Side-chain replacements in a minibinder against a DUF1436 protein

The target, a DUF1436 domain-containing protein from Bacillota (possibly just one domain of it): MDKEFYTISVYVDKDENLIGIPCGESDKYQIADIDTVFLLNAPYTDKVLENYIEKVINACYTKKHNDNVETSTIERYTKKKGFVNATRDYTMISIVKTKTNYSLMPTFNDYEKGPLAIDDDEHILPLNYQEGEMSEVIRGFIEIYLKANMFYKEKAELEAEKNNKN

The starting binder, 83 residues long: EKIEIPPFKIEVTPLPGNRIRVDIKPKYPVSPIRVFVFDDSTPKGDLLGHKVLYVGGDTDKTVEAIFKVPPEVTKVYIRIEVL

The predicted pose of the binder on its target:
Amino acid sequence: MDKEFYTISVYVDKDENLIGIPCGESDKYQIADIDTVFLLNAPYTDKVLENYIEKVINACYTKKHNDNVETSTIERYTKKKGFVNATRDYTMISIVKTKTNYSLMPTFNDYEKGPLAIDDDEHILPLNYQEGEMSEVIRGFIEIYLKANMFYKEKAELEAEKNNKN
Amino acid sequence: EKIEIPPFKIEVTPLPGNRIRVDIKPKYPVSPIRVFVFDDSTPKGDLLGHKVLYVGGDTDKTVEAIFKVPPEVTKVYIRIEVL
Repeated sequence: MDKEFYTISVYVDKDENLIGIPCGESDKYQIADIDTVFLLNAPYTDKVLENYIEKVINACYTKKHNDNVETSTIERYTKKKGFVNATRDYTMISIVKTKTNYSLMPTFNDYEKGPLAIDDDEHILPLNYQEGEMSEVIRGFIEIYLKANMFYKEKAELEAEKNNKN
Repeated sequence: EKIEIPPFKIEVTPLPGNRIRVDIKPKYPVSPIRVFVFDDSTPKGDLLGHKVLYVGGDTDKTVEAIFKVPPEVTKVYIRIEVL
């Protein structure tokens, strides 16, 4: 793999099942998602999880982004209109591999804006991380942010229902 | 410093405390995005940080992200991915 960096989006559902989506080249945007989805169902060991993450990363740039579609891969996979609507049932973890390290970033699901970065929660790992180290970071993000995102999603849905009934 | 990465206009401003502010203005609604800051002080090109940002709805609105950078870093470059 000879690219400057490799980016994947990992969407985690309420049961901790994973949807991984790699990136590819785009003539329109330079870099965007590709039409490939990798699934991993809970429960998983540290080694299985880390091998899964590397598998999704290694799929980056194996296809080009399809500039002729207006929808993201997660929208098409979930069959929901709009990125925000498609991602509400998940918490997203942003993972980047470079020539020197990994960067893992959790997100907060804003009901109106979708996944947003959480300041100061980015975690950096060396390329030669020991088995279990990446899993520990990912599981830590899941423990904290999956529950928080689901709670705020339910609260926002109740408020939206009240507004629609008026 | 102003940088154009289609479909974005990008401005990088140094801040006190070993930080930078990256201002991003899309030419049309494109949300969300990933913004990457790389060290351009050496040929290594280390990733200094990345963030996921909302950049939809109001195309006149500039979105900002603040990154901590090591004090030895004198130059950065920016990359953007559309999600």

The site spans target strands bearing T7, S9, I31, S94, V96 and P115, together with F83 on a helix and loop residues such as E4, F5, Y29 and D119. All structures and binding effects described here are computed, and none is measured. Each mutant is built on the best design so far and compared with it.

1. Q: Binder G49, on strand 4, only grazes target E122. Weaker or stronger: the binder with G49→K?

A: Neither, by prediction. The lysine forms a salt bridge with target E122 and a hydrogen bond to the backbone of target D119. Restraining and desolvating a flexible side chain may cancel that gain. G49 stays.

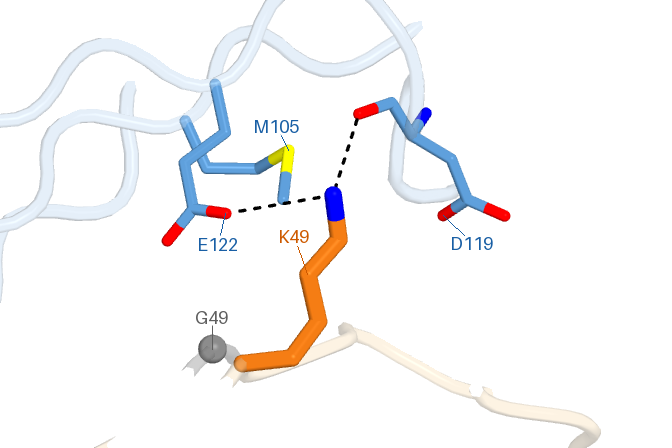
G49→K, with the old residue in gray, the new side chain in orange, and target M105, D119 and E122 in blue. Here and below, any dashes link polar atoms that lie close in one sampled model; only those that persist from model to model count as bonds in the text.

2. Q: Binder K44, in a loop, makes faint contact with target T100. Should I expect K44→R to boost binding?

A: No, expect no change. The arginine just brushes target K99, so the replacement probably trades one peripheral positive charge for another. K44 stays.

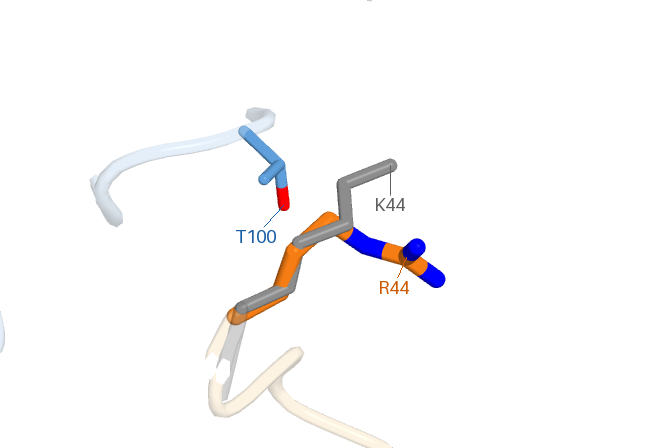
K44→R beside target T100.

3. Q: Binder P32, on strand 3, rests against target F83. Does P32→H give the target a stronger partner than the best design so far?

A: Yes, a far stronger partner is predicted. Histidine keeps the contact with target F83, adds target P115 and hydrogen-bonds to the target backbone at K113 and P115. Its ring likely suits this spot by combining a flat packing surface with polar nitrogens. H32 is carried forward.

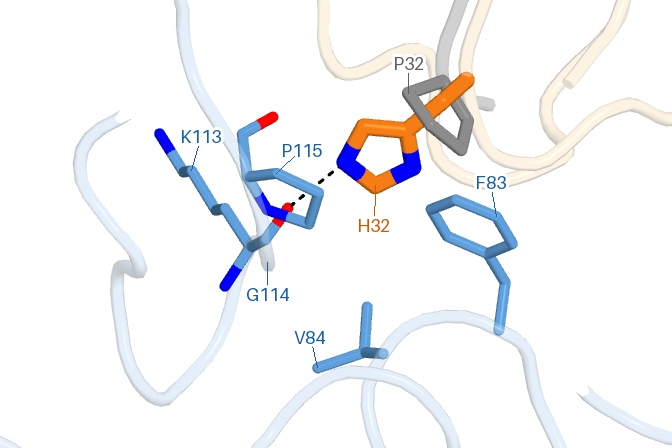
P32→H among target F83, K113 and P115.

4. Q: Binder L83, the last residue, lies against target F83 and M92. Verdict on L83→K?

A: Strongly detrimental, by prediction. Lysine still meets target F83 and hydrogen-bonds to target S9, but loses target M92. Binder S31 also parts from target F83, and binder E81 loses its hydrogen bond to target T7. A charge probably fits poorly in this greasy patch. L83 stays.

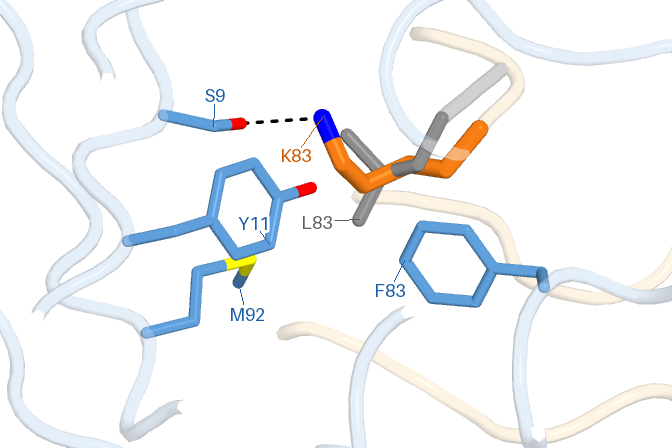
L83→K near target S9, F83 and M92.

5. Q: The binder's own E4, in a loop, has no lasting contact with the target. Weaker or stronger: the binder with E4→D?

A: Neither, as modelled. Aspartate keeps the charge and is likewise out of contact, which probably explains the tie. The replacement is dropped.

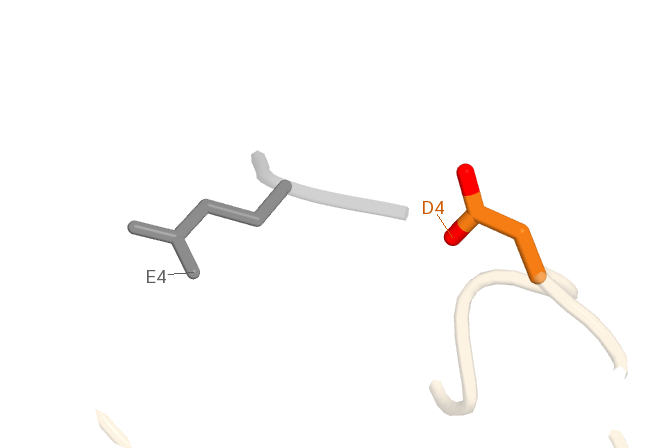
Binder E4→D, with the old binder overlaid on the new pose and no target residue near enough to draw.

6. Q: Binder F38, on strand 3, leans on target F5. Should I expect F38→R to boost binding?

A: No, expect a decline. Arginine still touches target F5 and forms a salt bridge with target E4, but binder R79 loses its own bridge to that glutamate. The mutant seems merely to exchange ion pairs while giving up a nonpolar side chain. F38 stays.

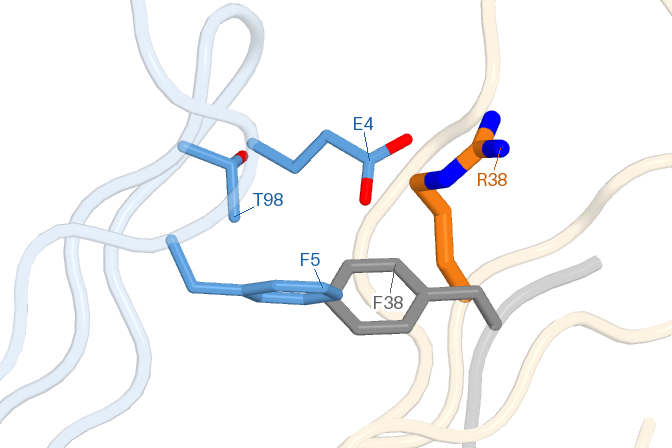
F38→R with target E4, F5 and T98.

7. Q: Binder loop residue P29 skims target Y29, and binder F38 contacts target F5. Do P29→L and F38→V together give the target a stronger partner?

A: No, an equivalent one is predicted. Leucine hardly reaches target Y29, while valine maintains the packing against target F5. This suggests that binder position 38 can do without an aromatic ring. Neither replacement is kept.

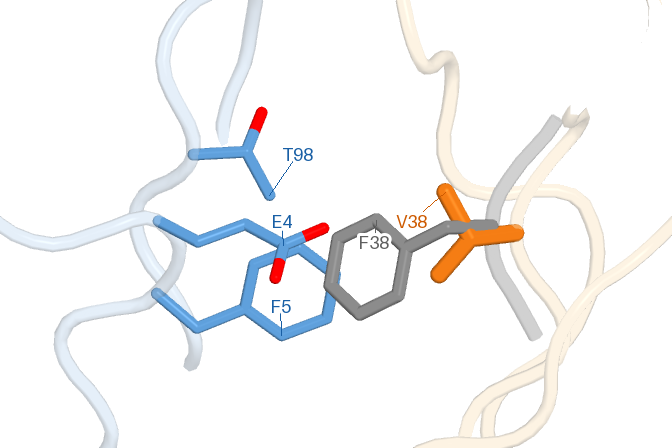
F38→V with target E4, F5 and T98.

8. Q: Binder R34, on strand 3, hydrogen-bonds to target S9, S94 and the backbone of I8. Verdict on R34→K?

A: Beneficial, by prediction. Lysine retains those bonds, adds one to target T7 and packs against target S94. Binder E81 gives up its bond to target T7 and gains contacts with target C23, A32 and D33. The compact ammonium group may fit this cluster of hydroxyls better than arginine's broad tip. K34 is carried forward.

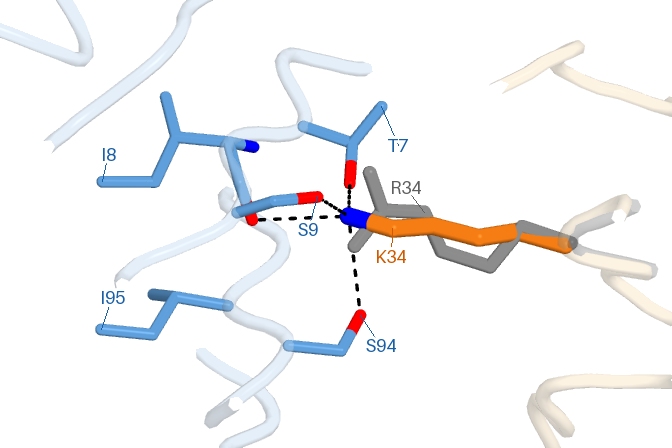
R34→K among target T7, I8, S9 and S94.

9. Q: On binder strand 6, Y77 grazes target E4. Binder E81 lies against target T7, C23, I31 and A32, and hydrogen-bonds to the backbone of target D33, close to its negative charge. Weaker or stronger: the binder with Y77→K and E81→V?

A: Stronger, as modelled. Lysine forms a salt bridge with target E4, and valine nestles among target F5, T7, I31 and A32. The new ion pair, nonpolar packing and relief of charge repulsion could all help, but their shares cannot be separated. Both replacements are carried forward.

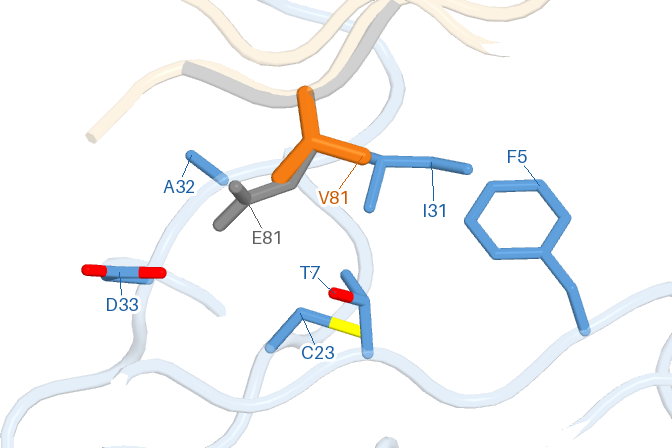
E81→V among target F5, T7, I31, A32 and D33.

10. Q: Binder K34 hydrogen-bonds to target T7, I8, S9 and S94, while binder V81 contacts target F5, T7, I31 and A32. Should I expect K34→T with V81→W to boost binding?

A: No, expect a steep decline. Threonine loses the hydrogen bonds and scarcely reaches target S94. Tryptophan leaves target F5 and spreads onto target I8, S9 and C23. The lost bonds, the added bulk or both may be responsible. Neither replacement is kept.

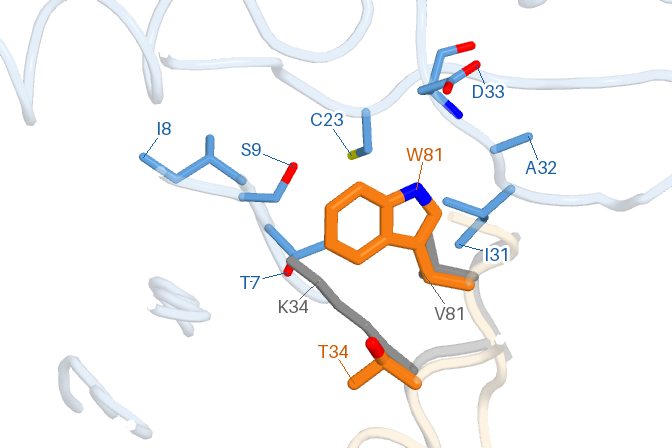
V81→W and K34→T with target T7, I8, S9, C23 and I31.

11. Q: Binder loop residue Y28 rests on target K28 and Y29, and binder F38 on target F5 and T98. Do Y28→H and F38→L give the target a stronger partner?

A: No, an equivalent one is predicted. Histidine preserves the tyrosine's contacts, and leucine settles against target E4 instead. Neither original ring appears essential, but the best design so far is unchanged.

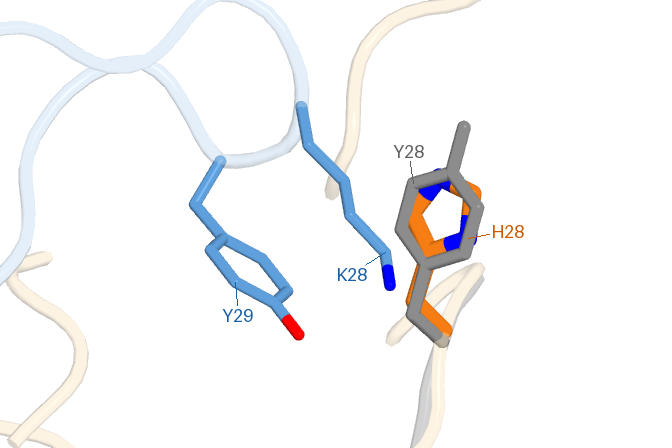
Y28→H beside target K28 and Y29.

12. Q: In a binder loop, V30 touches target Y29 and S31 touches target F83. Verdict on V30→M with S31→I?

A: Detrimental, by prediction. Both larger side chains keep the same partners, while target Q30 trades packing with binder P7 for a hydrogen bond to the backbone of binder P6. The contacts do not clearly explain the decline. Both replacements are dropped.

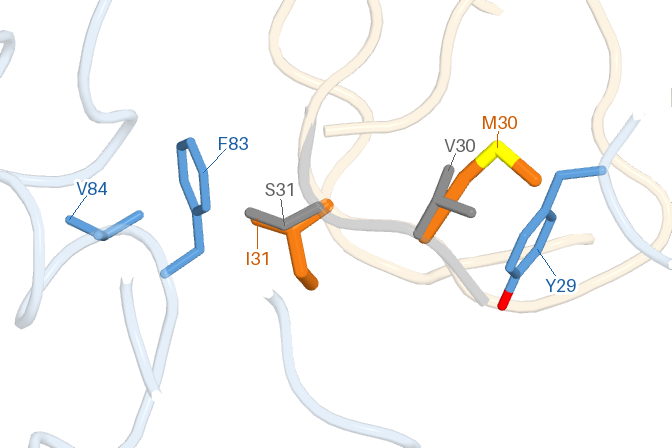
S31→I and V30→M near target Y29, F83 and V84.

13. Q: Binder loop residue D46 brushes target T100. Binder R79, on strand 6, forms a salt bridge with target E4 and lies against target F5. Weaker or stronger: the binder with D46→L and R79→N?

A: Neither, as modelled. Leucine takes over from binder K44 against target T100, and asparagine keeps target F5 but loses the bridge. Binder K77 may be partner enough for target E4, or the replacements may offset each other. Neither is kept.

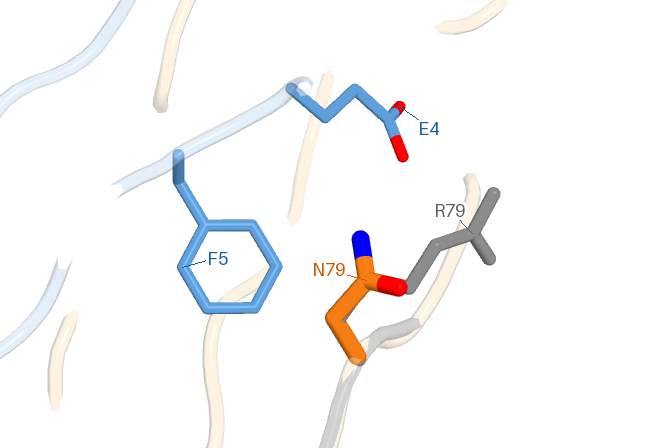
R79→N beside target E4 and F5.

14. Q: Binder K34 bonds to target T7, I8, S9 and S94. Binder H50, on strand 4, hydrogen-bonds to target S94 and S103 and also contacts target V96 and M105. Should I expect K34→H with H50→N to boost binding?

A: No, expect a decline. The new histidine makes only glancing contacts. Asparagine bonds to target S103 and E122 and keeps target M105, but loses target S94 and V96. A looser hold on the target's strands is the likely cause, though neither replacement is tested alone. Both are dropped.

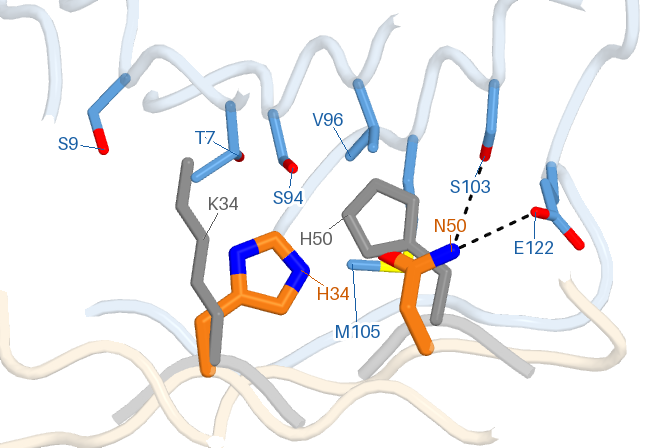
H50→N and K34→H with target T7, S9, S94, S103 and E122.

15. Q: Binder H32 contacts target F83 and P115 and bonds to the nearby target backbone, while binder F38 meets target F5 and T98. Do H32→A and F38→N give the target a stronger partner?

A: No, a far weaker one is predicted. Alanine retains only target F83, and asparagine has no stable contact. Losing the histidine's bonds probably matters, given mutant 3, but the polar residue at binder position 38 may contribute too. Neither replacement is kept.

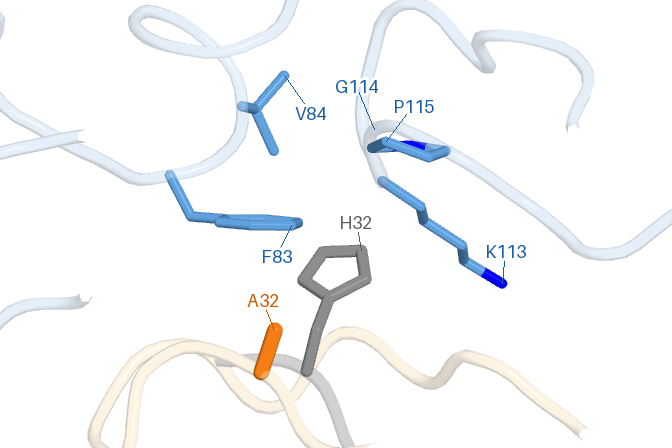
H32→A among target F83, K113 and P115.

16. Q: Binder D46 lightly touches target T100, and binder L83 sits against target F83. Verdict on D46→N with L83→M?

A: Neutral, by prediction. Asparagine remains at the fringe of target T100, while methionine reaches target F83 and M92. Unlike lysine, methionine keeps the binder's end nonpolar, which likely explains its tolerance. The best design so far stands.

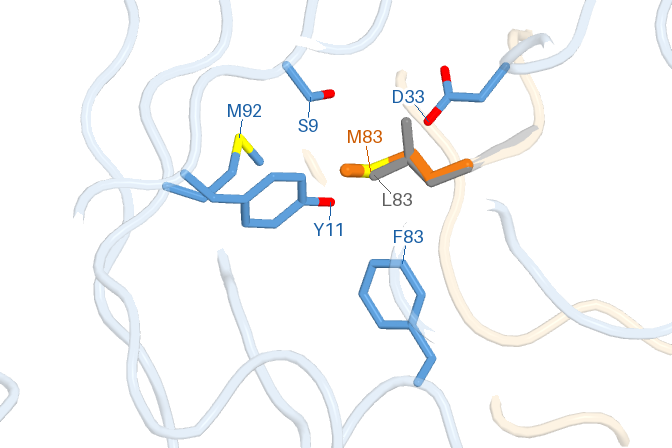
L83→M near target S9, F83 and M92.

17. Q: Binder K44 now rests on target T100, and binder V81 on target F5, T7, I31 and A32. Weaker or stronger: the binder with K44→Q and V81→I?

A: Neither, as modelled. Glutamine only skims target T100, and isoleucine has the same partners as valine. The pocket apparently accepts a slightly larger branched side chain. Neither replacement is kept.

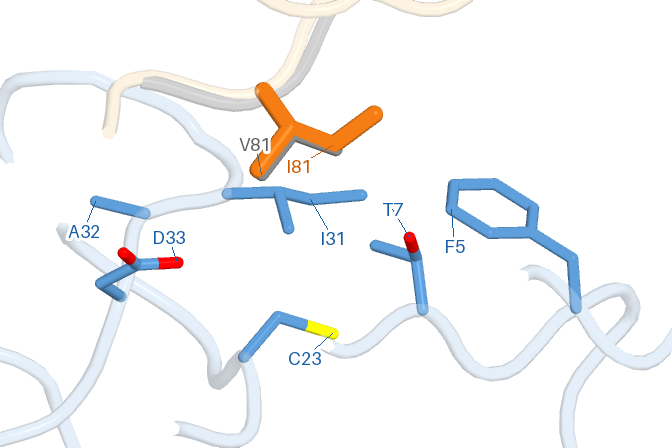
V81→I among target F5, T7, I31 and A32.

18. Q: Binder K77 forms a salt bridge with target E4. Should I expect K77→R to boost binding?

A: No, expect no change. Arginine makes the same bridge, suggesting that either positive side chain serves here. K77 stays.

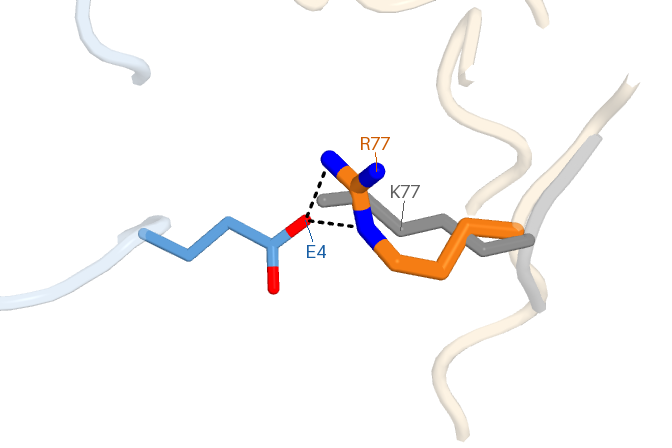
K77→R beside target E4.

The best design overall is mutant 9, which carries P32→H, R34→K, Y77→K and E81→V. It is predicted to bind far better than the start, and its interface is modelled with confidence.

Its sequence: EKIEIPPFKIEVTPLPGNRIRVDIKPKYPVSHIKVFVFDDSTPKGDLLGHKVLYVGGDTDKTVEAIFKVPPEVTKVKIRIVVL

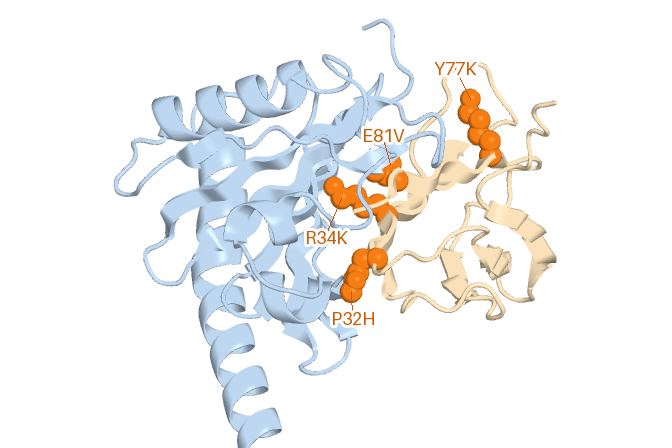
The final complex, with the target in pale blue, the binder in pale orange and side chains that differ from the start as orange spheres.

The predictions favor a binder with well-fitted polar side chains on strand 3. The clearest evidence, from single replacements, supports histidine at binder position 32, against target F83 and the backbone of K113 and P115, and lysine at binder position 34, among target T7, S9 and S94. Paired replacements suggest keeping binder H50 over target S94 and S103, valine or isoleucine at binder position 81 near target I31, and lysine or arginine at binder position 77 facing target E4. Nonpolar side chains are favored at binder positions 38 and 83. Binder V52 and V82 make backbone hydrogen bonds with the target's strands, although neither is varied here.

The predictions disfavor a positive charge at binder position 38 or 83, even when it brings a new polar contact. Also disfavored are the combinations that strip the hydrogen bonds from binder position 32 or 34, including the one with tryptophan at 81, and the joint enlargement of binder positions 30 and 31. The replacements tried at binder positions 4, 28, 29, 44, 46 and 49 bring little predicted change.